User: What surface does the binder cover on this bacterial recombinase family protein, and what are the starting sequences?

Expert: It covers a largely nonpolar patch formed by helices, a strand and nearby loops.

Target: MLKYFIYCRKSTEEEERQILSIEAQLTELREYANREGLLIINEFTESKTAKEPGRPVFNQMVSEIEQGSAQDILAWNPDRLVRNSVDGGKIIYLVATGKIQSLKFPTLSK

Starting binder, a 78-residue minibinder: MRRFRLMIIQVLDDDDVSIYSEPNITEEEVNRAIEEMRRKARRYGKGEEFERVLEEARRRGPSAVAVEGDIAIKLEEQ

Co-folded model of the target and the binder:
Amino acid sequence: MLKYFIYCRKSTEEEERQILSIEAQLTELREYANREGLLIINEFTESKTAKEPGRPVFNQMVSEIEQGSAQDILAWNPDRLVRNSVDGGKIIYLVATGKIQSLKFPTLSK
Amino acid sequence: MRRFRLMIIQVLDDDDVSIYSEPNITEEEVNRAIEEMRRKARRYGKGEEFERVLEEARRRGPSAVAVEGDIAIKLEEQ
């Protein structure tokens, strides 16, 4: 059974109502995971901008994936997971080395 | 009907990372996603890198991820 982490992000600079709150993202992702039968191992939430290197919650999730705690990530859409080149490179590395098996984004599945 | 898994991750600029990841899609959907991501890569001068990675992804077979520089592609028939 594949093990998923949920990752949610909304920065303090993203005050527009079109970006789901962290709570709304969690609610939607939990419902999606239940409907799809996904095993959620942990949930990570971050309120800092995704463009800055050193996102502490994202970095912790990456570390746990490197350790084998989960192999899959569920996020609302790609820009909630990654928006800058440093973190994009981390994701590419994890995919290339087999540490990440899948990325799921409910907004793309429709 | 033939079904595929397609994952494309590309770092195009310091602030432009584009990701497509879908399992269980049709060949038509694969072709559309590849074309969209190709156009994005070309806008940033990465068209040749994109084509090399895509060719490698088609050649390597199932479960393999092709990676060159800032682009990773996995294409797997399911």

The binder's first strand lies against the target's Gly88, Ile92 and Val95, while its second runs past Pro78, Val82, Leu103 and Phe105. Every complex here is a computed model, so the outcomes are predictions too, not measurements. Each round is compared with the incumbent, the best design so far.

User: What happens on changing the binder's isoleucine 9 to phenylalanine and aspartate 15 to glutamate?

Expert: The pair is predicted to be strongly deleterious. Ile9 normally rests on the target's Ile92 and Val95, and loop residue Asp15 touches its Lys51, but the variant has no reliable placement. An aromatic ring may crowd the helix, though either replacement could be responsible.

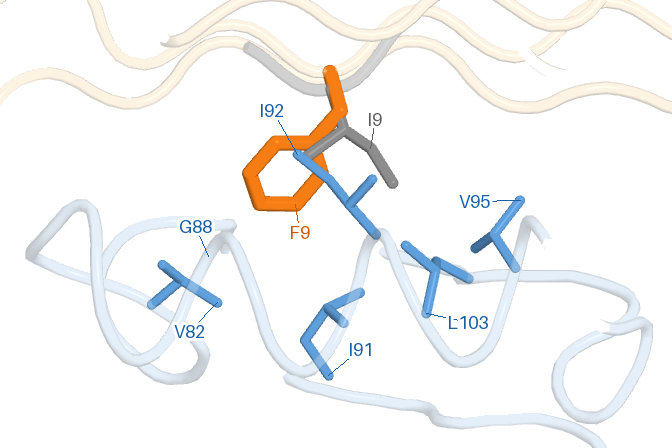
Isoleucine 9 to phenylalanine near the target's Ile92 and Val95, with the old side chain gray, the new one orange and target residues blue. Only one of the repeated predictions is pictured each time, with dashes for its possible hydrogen bonds; only those that persist from model to model count as bonds in the text.

User: What about aspartate 14 to glutamate?

Expert: That is predicted to be neutral. This loop residue keeps its backbone-to-backbone hydrogen bond with the target's Ser85, and an added bond to that serine brings no clear gain. The starting design stays.

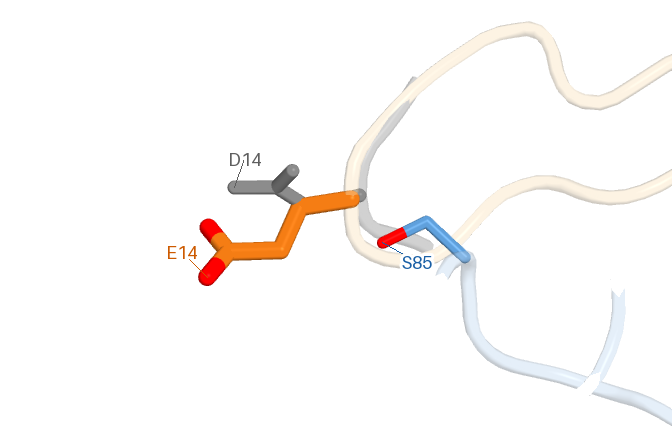
Aspartate 14 to glutamate beside the target's Ser85.

User: Aspartate 16 to tyrosine, with valine 17 to asparagine?

Expert: This variant is far inferior by the score. In the second strand, position 16 only grazes the target's Arg83 either way. Val17 sits against the target's Val82, Asn84 and Gly88, whereas Asn17 contacts Pro78 and Val82, hydrogen bonding to the latter's backbone. The binder's Asp14 also loses its bond to Ser85. A polar amide may suit this spot poorly, but its effect is not isolated.

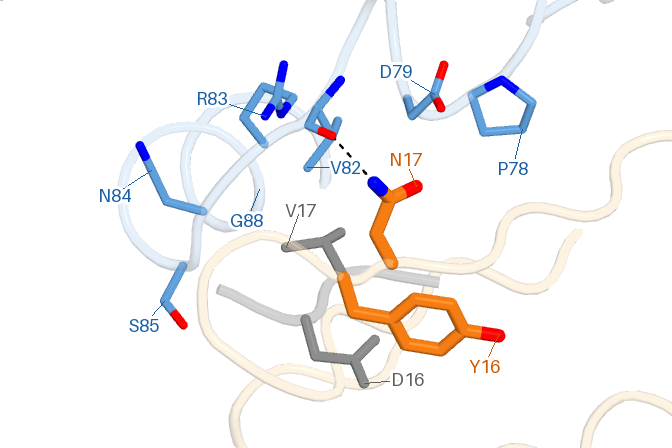
Valine 17 to asparagine and aspartate 16 to tyrosine near the target's Val82, Arg83 and Asn84.

User: How does valine 67 to phenylalanine fare?

Expert: It is predicted to be deleterious. Val67, in the third strand, touches the target's Ala96, and the ring reaches Ile92 as well. The contacts do not explain the loss, but they show that touching more need not help.

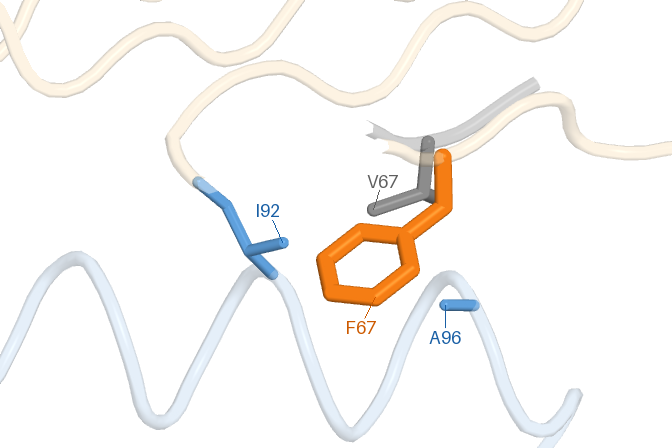
Valine 67 to phenylalanine by the target's Ile92 and Ala96.

User: And isoleucine 19 to leucine?

Expert: Leucine is inferior by the score. Ile19, in the second strand, lies against the target's Pro78 and Phe105. Leucine trades Phe105 for Val82, and the binder's Val17 leaves Gly88. Both side chains are nonpolar and equal in size, so shape probably matters, with isoleucine's branch near the backbone also suiting a strand.

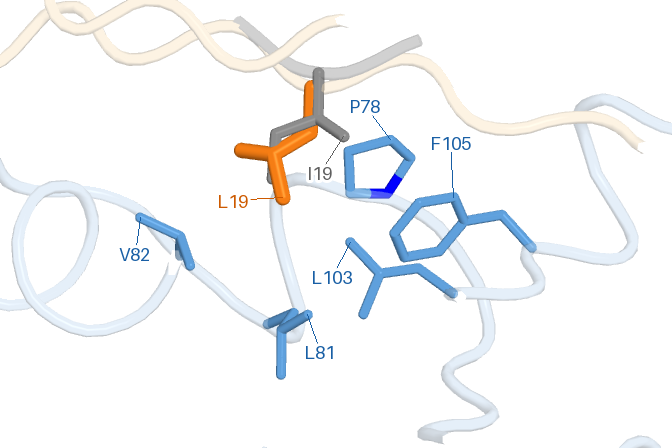
Isoleucine 19 to leucine among the target's Pro78, Val82 and Phe105.

User: What does the next round, glutamate 22 to lysine, do?

Expert: The charge reversal is predicted to be neutral. Both side chains touch the target's Leu108, and the hydrogen bond moves from the backbone of Ser109 to that of Leu108. Charge seems unimportant at this end of the second strand.

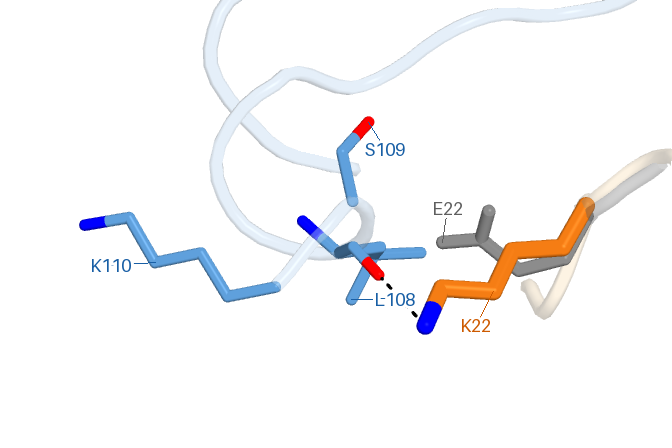
Glutamate 22 to lysine near the target's Leu108 and Ser109.

User: Aspartate 13 to asparagine, together with isoleucine 19 to histidine?

Expert: By the score, this is far inferior, and no dependable complex emerges. Asp13 only brushes the target's Ser85, so the likelier cause is a polar ring replacing Ile19 against Pro78 and Phe105, though the pair cannot establish that.

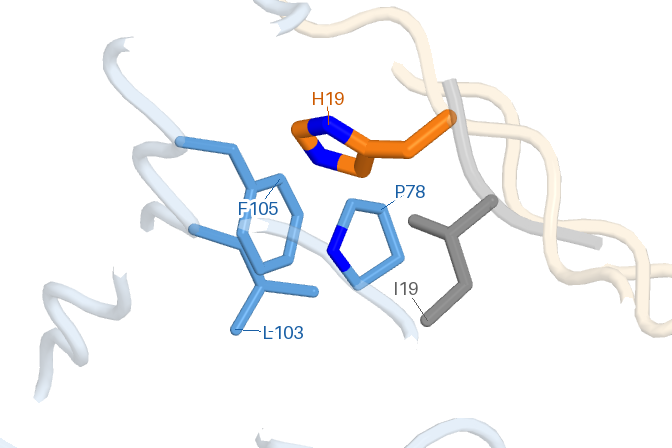
Isoleucine 19 to histidine near the target's Pro78 and Phe105.

User: How about isoleucine 19 to glutamine and serine 21 to alanine?

Expert: These are predicted to be strongly deleterious, leaving the binder's position uncertain. Glutamine brings an amide to a nonpolar site, while alanine removes the hydroxyl of Ser21, a residue that touches the target's Leu103 and hydrogen bonds to its backbone. Either could contribute.

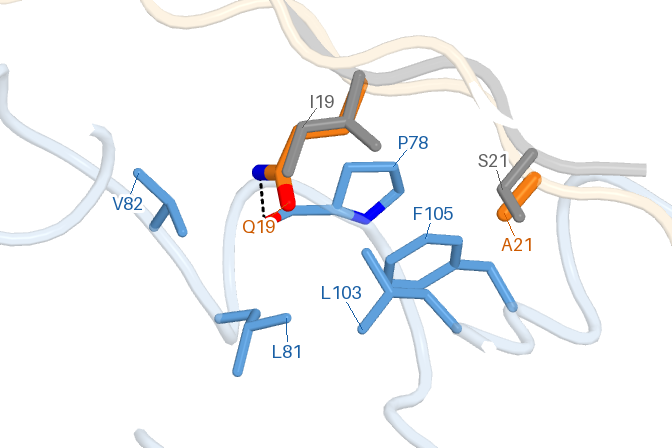
Isoleucine 19 to glutamine and serine 21 to alanine near the target's Pro78, Leu103 and Phe105.

User: And serine 21 to asparagine?

Expert: It is far inferior by the score. Asn21 keeps serine's contacts with the target's Leu103, yet the binder's Met7, Val17 and Glu22 lose their packing against Ser102, Gly88 and Leu108, respectively. The larger side chain may be nudging the binder out of place.

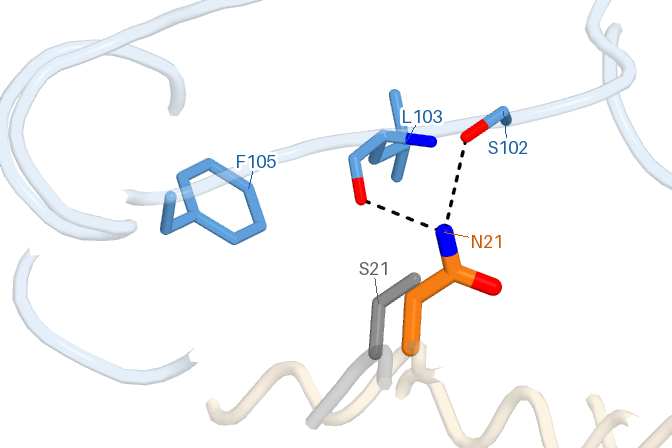
Serine 21 to asparagine beside the target's Leu103.

User: What comes of methionine 7 to alanine?

Expert: This replacement is predicted to be strongly deleterious, with no trustworthy binding arrangement. Met7 extends from the first strand to the target's Val95 and Ser102. A lone methyl group presumably cannot fill that space between helix and strand.

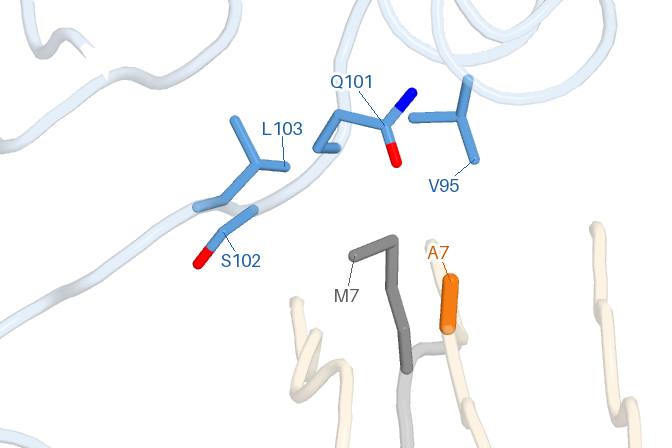
Methionine 7 to alanine near the target's Val95 and Ser102.

User: Isoleucine 19 to alanine, plus glutamate 22 to aspartate?

Expert: The combination is far inferior by the score and cannot be placed with confidence. Alanine probably leaves a gap by the target's Pro78 and Phe105, while the shorter aspartate may fall short of Leu108 and Ser109. Earlier rounds point toward position 19, without settling it.

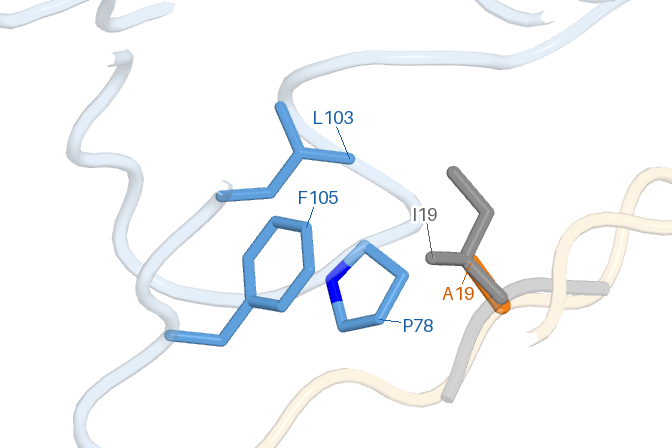
Isoleucine 19 to alanine near the target's Pro78 and Phe105.

User: What about arginine 5 to glutamine?

Expert: It is predicted to be beneficial and becomes the incumbent. Gln5, in the first strand, keeps arginine's hydrogen bond to the backbone of the target's Gln101 but no longer touches Ser102. The binder's Lys74 now bonds to that backbone too, and Met7 reaches the target's Leu103. Removing a long, positive side chain may let the lysine approach.

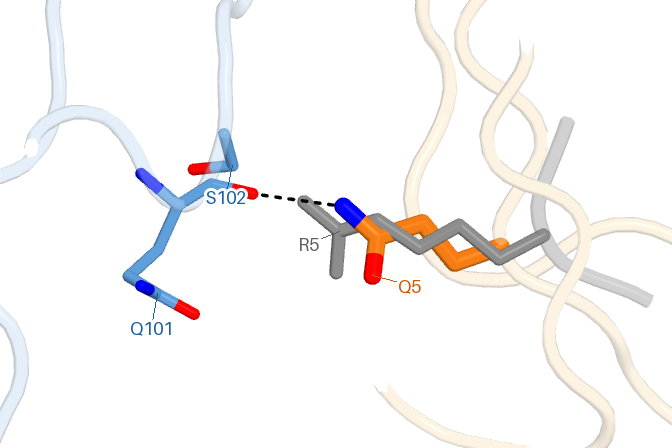
Arginine 5 to glutamine by the target's Gln101 and Ser102.

User: With Gln5 in place, how does aspartate 14 to glutamine do?

Expert: The effect is predicted to be neutral. The backbone bond to the target's Ser85 persists, so the negative charge appears dispensable. The incumbent keeps Asp14.

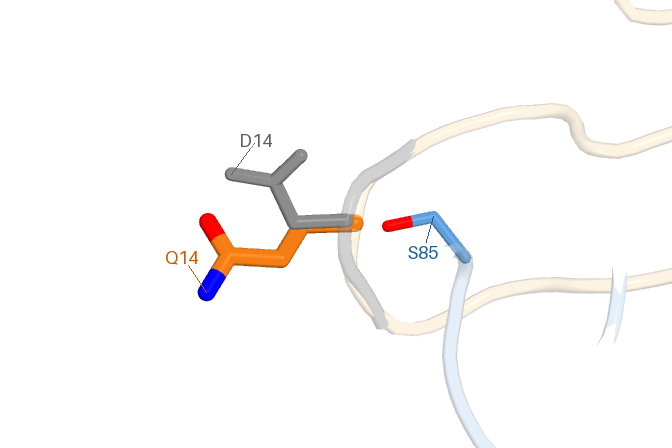
Aspartate 14 to glutamine beside the target's Ser85.

User: And aspartate 70 to glutamate?

Expert: The two are about level by the score, so the incumbent stands. Either acid in this loop makes only glancing contact with the target's Ile92.

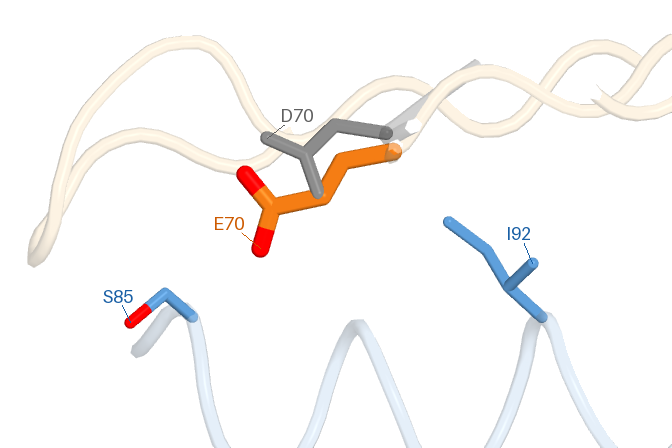
Aspartate 70 to glutamate near the target's Ser85 and Ile92.

User: Valine 11 to isoleucine, with proline 23 to aspartate?

Expert: This pair is superior by the score and is carried forward. In the first strand, Ile11 keeps valine's contacts with the target's Ser85 and Gly88 and extends to Ile92. In the second, Pro23 hardly meets the target's Lys104, whereas Asp23 forms a salt bridge with it. Added nonpolar packing and paired charges are both plausible gains, but their shares are unknown.

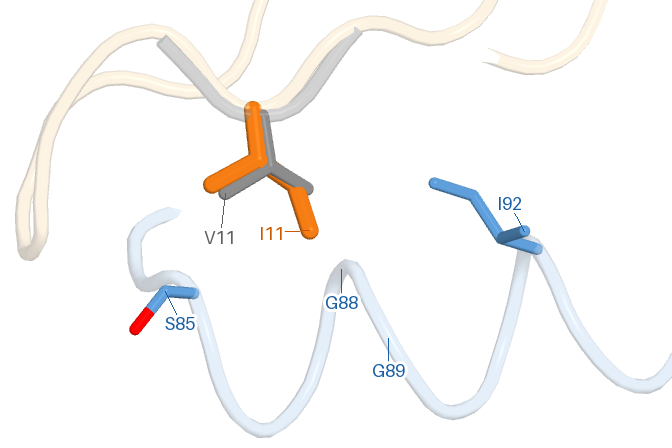
Valine 11 to isoleucine near the target's Ser85, Gly88 and Ile92.

User: What follows from aspartate 13 to serine and serine 21 to alanine?

Expert: Together they are predicted to be neutral and are not kept. Position 13 stays at the fringe of the target's Ser85. Ala21 loses the hydrogen bond to the target's Leu103 but rests against it and Phe105. Given the asparagine result, small size may matter more than the hydroxyl, and Gln19 becomes the likelier cause of the earlier loss with Ala21.

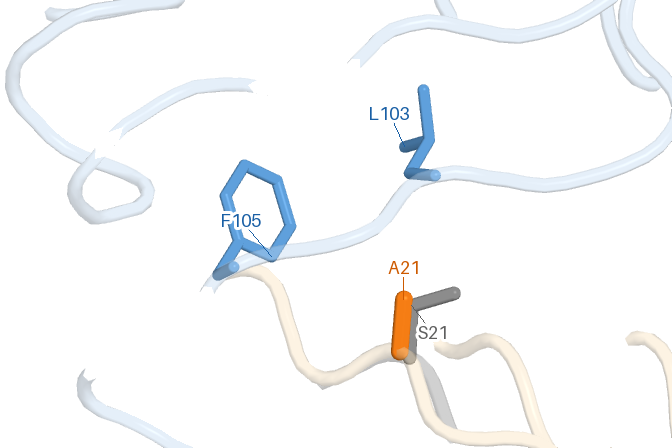
Serine 21 to alanine by the target's Leu103 and Phe105.

User: And aspartate 14 to tryptophan?

Expert: That is predicted to be neutral, leaving the incumbent unchanged. Even this bulky residue preserves the bond to the target's Ser85, as expected for a contact made through the backbone.

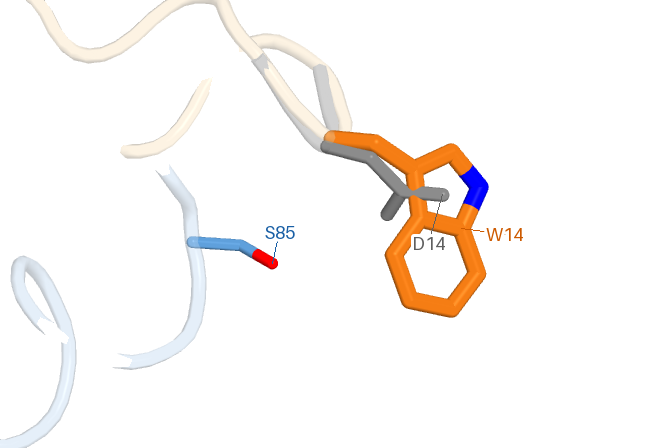
Aspartate 14 to tryptophan beside the target's Ser85.

User: Which design is best overall?

Expert: The one combining arginine 5 to glutamine, valine 11 to isoleucine and proline 23 to aspartate. It is superior to the start by the score, with a confidently modeled interface.

Final binder: MRRFQLMIIQILDDDDVSIYSEDNITEEEVNRAIEEMRRKARRYGKGEEFERVLEEARRRGPSAVAVEGDIAIKLEEQ

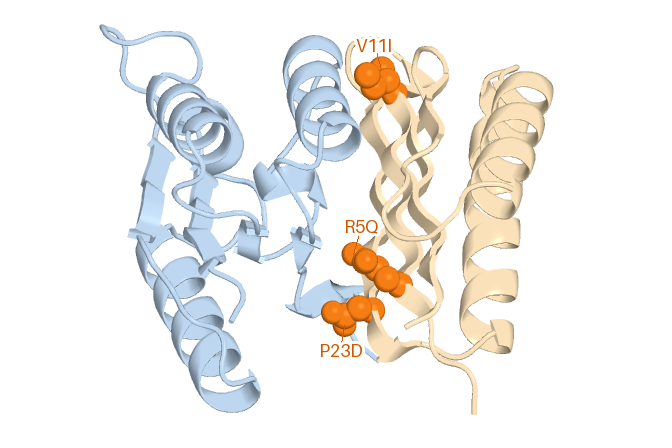
The whole final complex, with the target pale blue, the binder pale orange and side chains that differ from the start as orange spheres.

User: So what does this target want from a binder?

Expert: The predictions favor a closely fitted nonpolar core: binder Met7 reaching the target's Val95 and Leu103, and Ile19 against its Pro78, Val82 and Phe105. Binder Ile9, Ile11 and Val17 add branched side chains along the target's Val82 to Val95, though each is tested only in a pair. Position 21 is best kept small.

At the rim, they favor binder Gln5 and Lys74 bonding to the target's Gln101 backbone, and possibly an acid at 23 facing its Lys104. Position 14 offers its backbone to the target's Ser85 and tolerates varied side chains, while 22 accepts either charge.

They argue against shrinking Met7, replacing Ile19 even with leucine, and putting asparagine at 21 or phenylalanine at 67. Less certainly, they disfavor an aromatic ring at 9 or a polar residue at 17.